An arginine stands out on the largely hydrophobic, helical binding site of the target, a DUF4267 domain-containing protein from Pseudogymnoascus. The binder is an 88-residue minibinder with three helices. All structures and binding effects described here are computed, and none is measured.

Target sequence: MFSLRHLPPLVVATGMGLGGTMPFFSPSRAMTTFGLPPSLADNPAAQVLMTIMAGRNIALGAAIWLLYLQGKLSSVDTVLGCVGIVGLLDGWVCWREGVIGTAWFRAANGLFFGGWGVLGMTAGRGR

Starting binder: SSYPYWLLFVFIVLQIILKIIIIALKKEGDDGDDDDDVDIVIRFIKLFNKVVTKISYKKYKKRKKDDGGDDEDDEILKIILIIQKLLF

Here is the predicted structure of the unmutated complex.
């Protein structure tokens, strides 16, 4: 049964799944949108890395949706906690490249969604 | 040059995180009554990641063939493939 506490994992899963498709169509543009400098965005090896990392995000998004539909909410929380770590890493990457606003946004999202999963909010730890 | 060695480090960390997720899901499936349902998700993650890696490498090889390439780029991509095989 759907509940409002189930929504944050589904929002993250949808965002990762849809956002992950961008590098397959325009790797250079996806990299500059992420916050990477044009010199790196035009590098063919870096484009491959970005595309593979985007594929990982699609897989995680799909996995969250599949686990939710199976009713395995504790597994959704486990995946979401790990995704929070990915968000913090994304923030660190943006900060390193000098895109401070985006870095703060990604780190804040990582803390919020990671904390949601660690606390087991989707599964409902207590009543 | 300050090529993407730090980006390669980020990729490695992301691969390790993905492996940890697969291991955690496998333990949760083993403790529950529904091992088959979780196993399907784990198999999907592994298969999808292998397909994406192959497609991405094939696209790079085509682009390198058309535009010419750098040997340093080839070495970085070989490391990516080795890491993929070690984790999956």
């Amino acid at each position: 049964m759907f509940s409002l506490r189930h929504l944050p994992p589904l929002v993250v899963a949808t965002g990762m799944g849809l956002g992950g498709t961008m590098p397959f169509f325009s790797p250079s543009r996806a990299m500059t949108t992420f916050g990477l400098p044009p010199s790196l965005a035009d590098n063919p090896a870096a484009q491959v890395l970005m595309t593979i990392m985007a594929g990982r995000n699609i897989a995680l998004g799909a996995a969250i949706w599949l686990l939710y539909l199976q009713g395995k909410l504790s597994s959704v929380d486990t995946v979401l906690g790990c995704v929070g770590i990915v968000g913090l890493l994304d923030g660190w990457v943006c900060w390193r490249e000098g895109v401070i606003g985006t870095a703060w946004f990604r780190a804040a999202n990582g803390l919020f969604f990671g904390g949601w999963g660690v606390l087991g909010m989707t599964a409902g730890r207590g009543r | 040059s300050s090529y993407p060695y730090w980006l390669l480090f980020v990729f490695i960390v992301l691969q390790i995180i993905l492996k940890i997720i697969i291991i955690a899901l496998k333990k949760e499936g083993d403790d529950g009554d529904d091992d088959d349902d979780v196993d399907i998700v784990i198999r999907f993650i592994k298969l999808f990641n292998k397909v994406v890696t192959k497609i991405s490498y094939k696209k790079y090889k085509k682009r390198k063939k058309d535009d010419g390439g750098d040997d340093e780029d080839d070495e970085i991509l070989k490391i990516i493939l080795i890491i993929q095989k070690l984790l999956f």

Mutations are always in the binder, and the residues they contact are the target's. Each mutant is compared with the current lead, initially the starting binder.

The first mutant combines L7E, L18F and A24R. Leu7 rests on target Ala46 and Leu49, Leu18 meets Leu60, and Ala24 grazes Thr78. Should these mutations be adopted, the target is predicted to be held far more weakly. No reliable pose emerges; placing a charged glutamate against nonpolar residues is one possible cause.

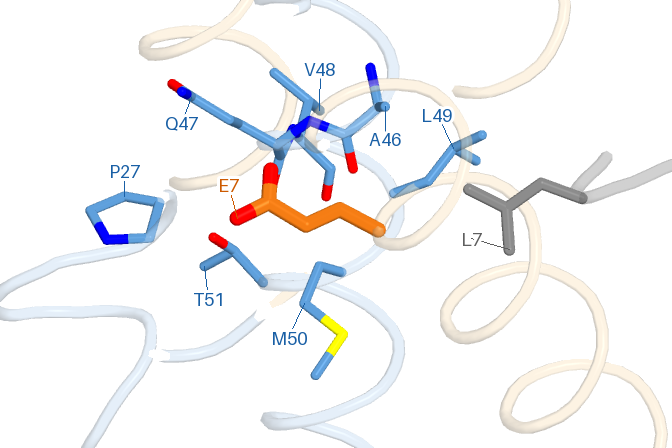
L7E laid onto the earlier design's pose near target Ala46 and Leu49, with the old side chain gray, the new one orange and target residues blue. Each close-up shows one of several predicted models, with close polar atoms joined by dashes; the description keeps to bonds found in a majority of the models.

F11Q, L25W and D73Y replace Phe11, which covers target Leu49, Ile52 and Met53; Leu25, which meets Leu67, Ser75 and Val79; and Asp73, beside Ala45. Predicted affinity sinks far below that of the current lead. The binder cannot be placed confidently, perhaps because glutamine gives up hydrophobic contact or tryptophan is too bulky.

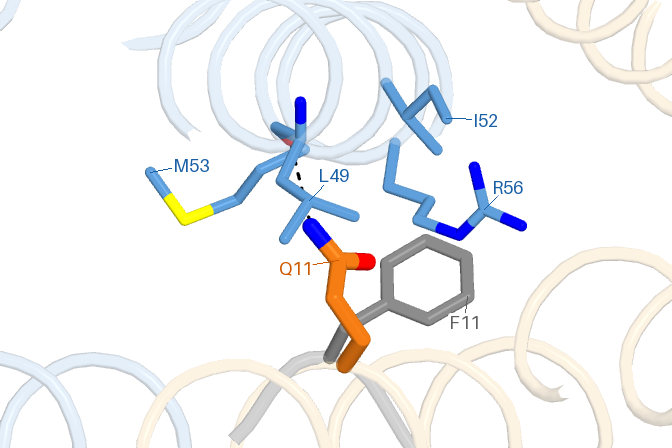
F11Q near target Leu49, Ile52, Met53 and Arg56.

L7S, F48A and N49T change Leu7 again, along with Phe48, which lies over target Gly55, Ile58 and Ala59, and Asn49, which hydrogen-bonds to Arg56. This mutant is expected to bind far less tightly. Its pose is uncertain, and losing two large nonpolar side chains is a plausible reason.

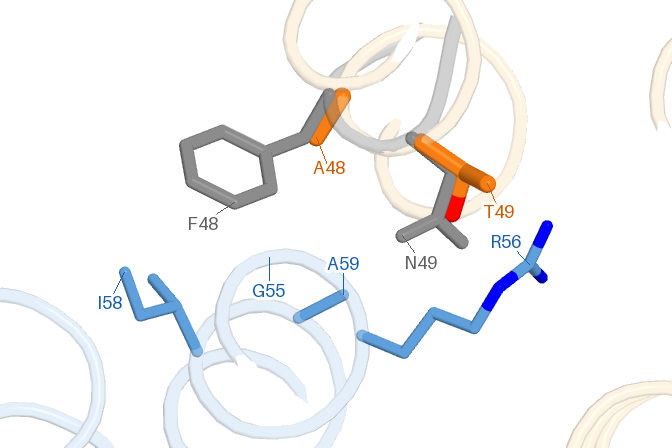
N49T and F48A near target Gly55, Arg56, Ile58 and Ala59.

V38I and F44L alter Val38, against target Lys72, and Phe44, against Ala62. In predicted binding, they leave the binder on par with the current lead. Ile38 keeps the lysine contact and Leu44 only brushes Leu66, suggesting some tolerance for hydrophobic substitutions here.

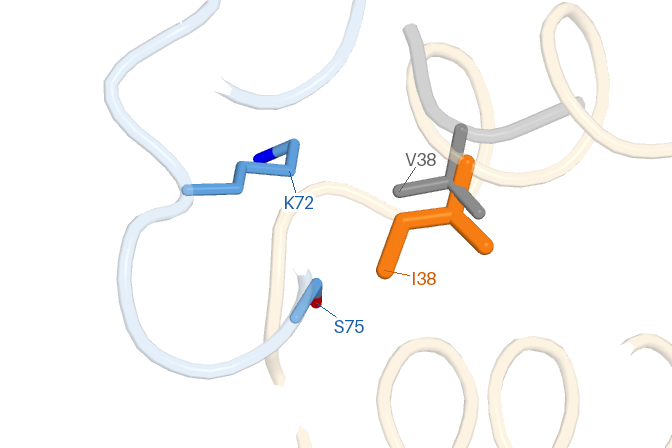
V38I near target Lys72 and Ser75.

V38F alone puts a ring in place of the valine touching target Lys72. The change is computed to be neutral. Phe38 also reaches Leu67 and Ser75, but binder Leu25 loses Ser75, so the contacts may simply be redistributed.

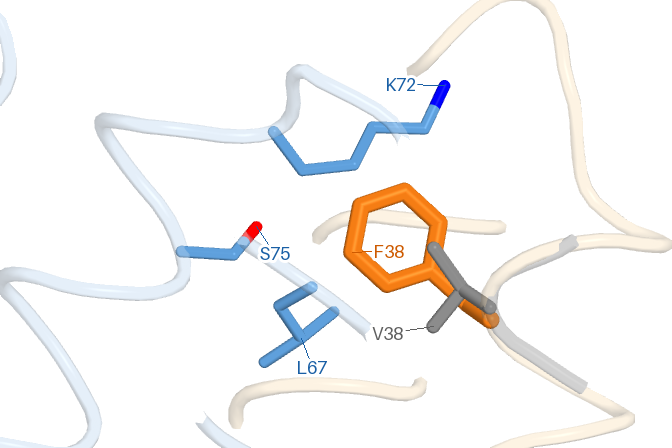
V38F near target Leu67, Lys72 and Ser75.

E28P with V38F pairs that mutation with replacement of Glu28, which hydrogen-bonds to target Ser75 and Thr78. Introducing both sharply decreases predicted affinity. No dependable pose remains. Since V38F alone is neutral, the proline is implicated: it cannot make those side-chain bonds and may distort the first helix.

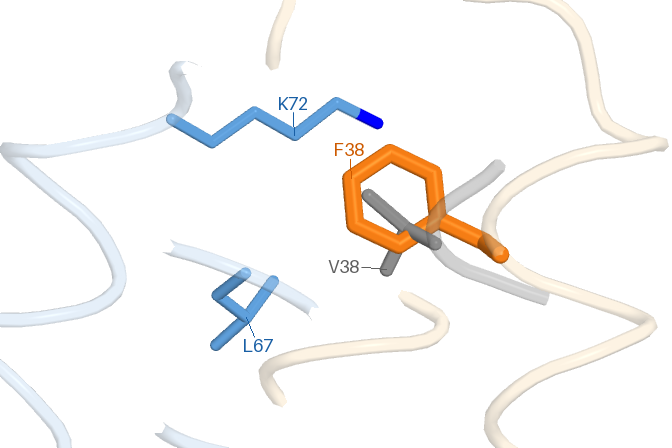
V38F near target Leu67 and Lys72.

L8M and N49A replace Leu8, which grazes target Leu49, and Asn49, bonded to Arg56. With both, the target should be held about equally tightly. Met8 makes no lasting contact, while Ala49 still touches Arg56 and keeps a backbone hydrogen bond, so the asparagine side chain appears dispensable.

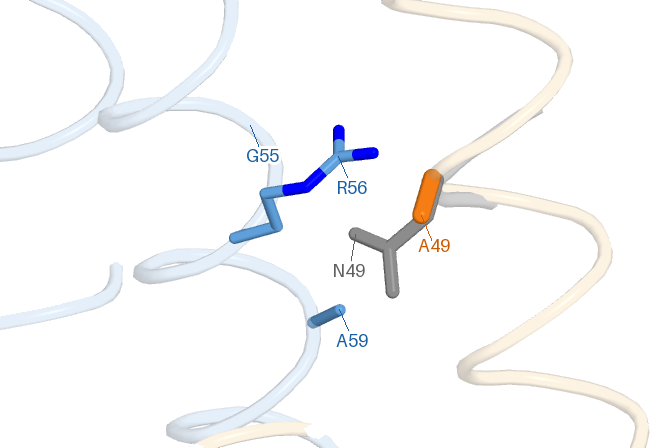
N49A near target Gly55, Arg56 and Ala59.

W6T, L14H and Y60F change Trp6, against target Trp92, Val93 and Arg96; Leu14, against Met53, Val86 and Leu89; and Tyr60, against Pro44 and Val48. Predicted affinity rises, and this mutant becomes the current lead. Thr6 hydrogen-bonds to Arg96 and Glu97, His14 adds bonds to Arg56 and Asp90, and Phe60 keeps the tyrosine's partners. Pairing with these charged residues may outweigh the bonds to Arg56 lost by binder Gln15 and Asn49, though no mutation is isolated.

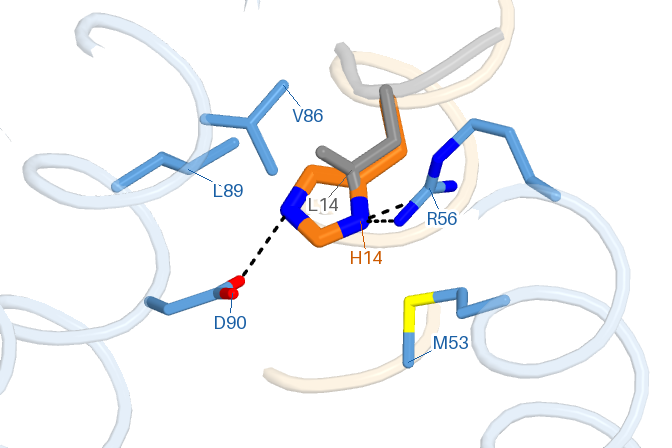
L14H near target Met53, Arg56, Val86, Leu89 and Asp90.

V10K and F11Y replace Val10, which touches target Leu89, Trp92 and Val93, and Phe11, over Leu49, Ile52 and Met53. The mutant is modelled to bind more tightly and is carried forward. Lys10 lies along Met53, Leu89 and Val93 and forms a salt bridge with Asp90, while Tyr11 preserves the ring's contacts. Lysine probably suits this spot because its long nonpolar stem ends in a charge.

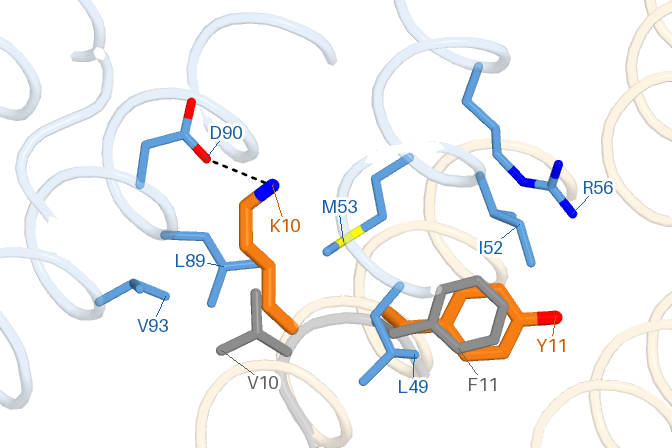
V10K and F11Y near target Leu49, Ile52, Met53, Leu89, Asp90 and Val93.

P4L changes a loop proline that touches target Asn43, Ala45 and Ala46. In predicted binding, it makes the binder inferior to the current lead. Leu4 additionally reaches Leu40, but binder Thr6 loses Glu97. The proline's rigidity may help position the start of the first helix.

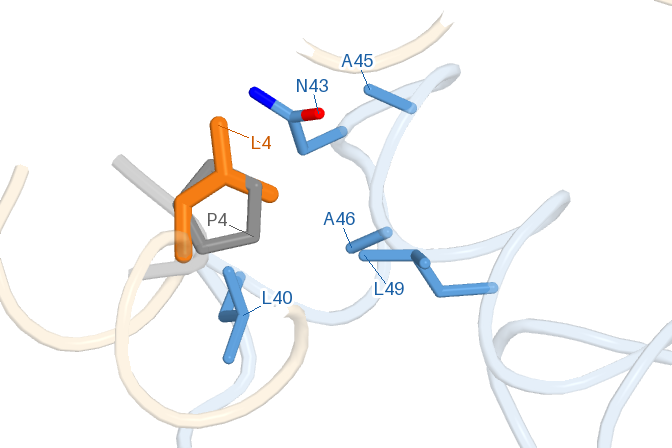
P4L near target Leu40, Asn43, Ala45 and Ala46.

V52A and R63F alter Val52, against target Phe24 and Gly55, and Arg63, which touches Pro44 and hydrogen-bonds to Gln47. The result is probably a weaker binder, according to the prediction. Ala52 keeps its partners with less surface, and Phe63 retains Pro44 but cannot bond to Gln47. Either loss could be responsible.

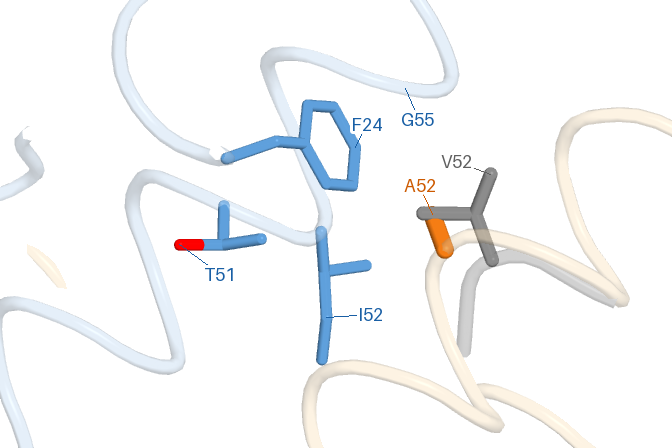
V52A near target Phe24, Thr51, Ile52 and Gly55.

Q15T shortens Gln15, which in the current lead hydrogen-bonds to target Arg56. Introducing it increases predicted affinity, and it is kept. Thr15 both bonds to and nestles against the arginine, which binder Tyr11 and Leu18 now also touch. The shorter side chain may let the helix fit more closely around it.

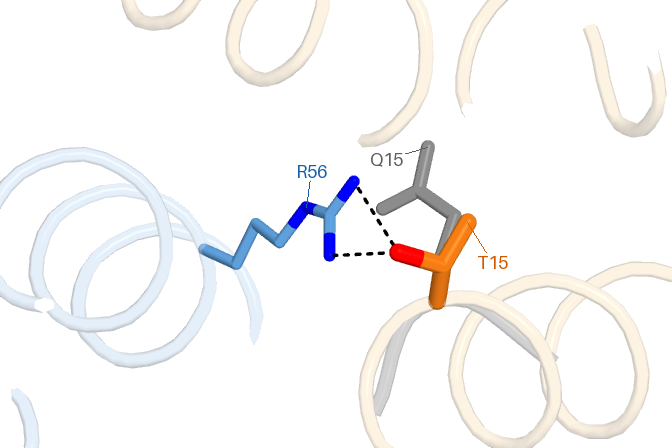
Q15T near target Arg56.

V38I and I80A change Val38, beside target Lys72, and Ile80, against Leu49. With these mutations the target is expected to be held more tightly, and both are retained. Ile38 keeps its partner and Ala80 only skims Leu49, which does not explain the gain. Binder Tyr11 and His14 gain hydrogen bonds to Arg56, so the effect may be indirect.

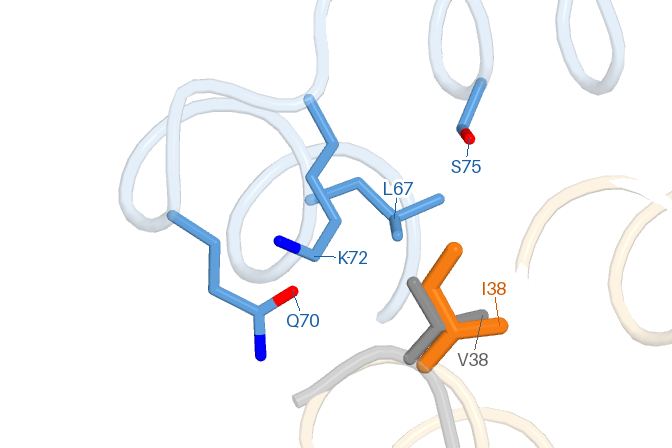
V38I near target Leu67, Gln70, Lys72 and Ser75.

Y3A, N49D and S56L replace Tyr3, which grazes target Leu40 and Glu97; Asn49, bonded to Arg56; and Ser56, in slight contact with Val48, Thr51 and Ile52. Computed affinity climbs, making this mutant the current lead. Ala3 has no steady contact, Asp49 forms a salt bridge with Arg56, and Leu56 settles against Thr51 and Ile52. Charge pairing and fuller hydrophobic contact may both contribute.

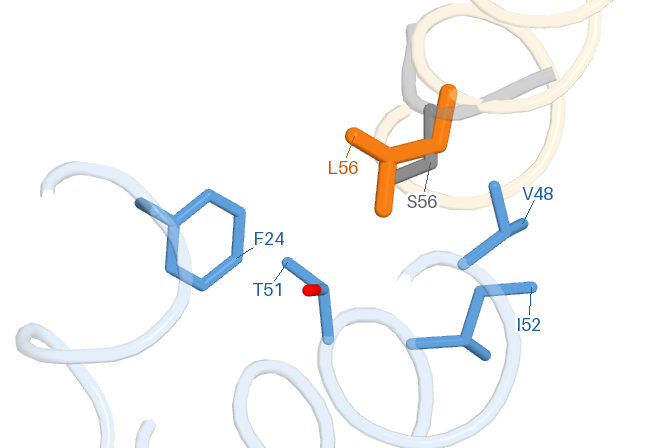
S56L near target Phe24, Val48, Thr51 and Ile52.

Y11D, I17M and I38L change Tyr11, over target Leu49, Ile52, Met53 and Arg56; Ile17, against Cys82, Ile85 and Val86; and Ile38, beside Lys72. This mutant is predicted to bind less tightly. Met17 and Leu38 keep their partners. Asp11 forms a salt bridge with Arg56 but loses Ile52, and binder His14 loses its bond to the arginine. The added charge may not repay the loss of the ring.

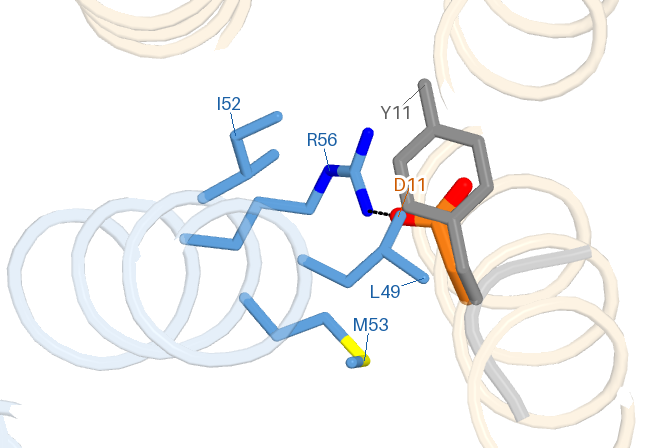
Y11D near target Leu49, Ile52, Met53 and Arg56.

F44V and V52I replace Phe44, against target Ala59 and Ala62, and Val52, against Phe24. In modelled binding, the mutant is inferior to the current lead. Ile52 of the binder adds contact with Gly55, but Val44 scarcely reaches Ala59 and Leu66. Valine may be too short where leucine was tolerated, although the two mutations are not separated.

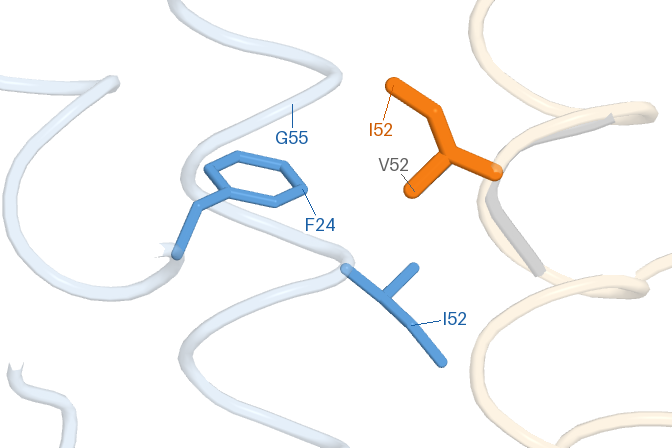
V52I near target Phe24, Ile52 and Gly55.

The best design overall carries Y3A, W6T, V10K, F11Y, L14H, Q15T, V38I, N49D, S56L, Y60F and I80A. It is predicted to bind far better than the starting binder, with a confidently modelled interface.

Final binder: SSAPYTLLFKYIVHTIILKIIIIALKKEGDDGDDDDDIDIVIRFIKLFDKVVTKILYKKFKKRKKDDGGDDEDDEILKIALIIQKLLF

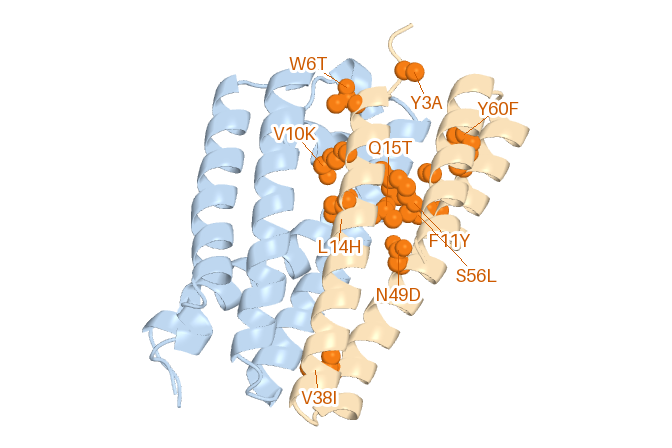
The final complex, with the target pale blue, the binder pale orange and side chains that differ from the start shown as orange spheres.

The predictions favor a broad hydrophobic interface with polar groups placed at the target's charges. Target Arg56 is best surrounded by binder His14, a short hydrogen-bonding Thr15 and an acidic Asp49. Binder Lys10 pairs with target Asp90, and Thr6 with Arg96 and Glu97, while Glu28 and Arg63 supply hydrogen bonds at the edges. The nonpolar surface appears to suit an aromatic ring at binder position 11, large hydrophobic side chains at 7, 44, 48 and 56, aliphatic ones at 17, 18 and 25, and valine at 52. Position 38 tolerates several hydrophobic residues.

The predictions argue against replacing binder Pro4 with leucine or placing proline at 28. Less certainly, because these mutations come in groups, they disfavor polar residues at 7, glutamine or aspartate at 11, and small side chains at 44 and 48.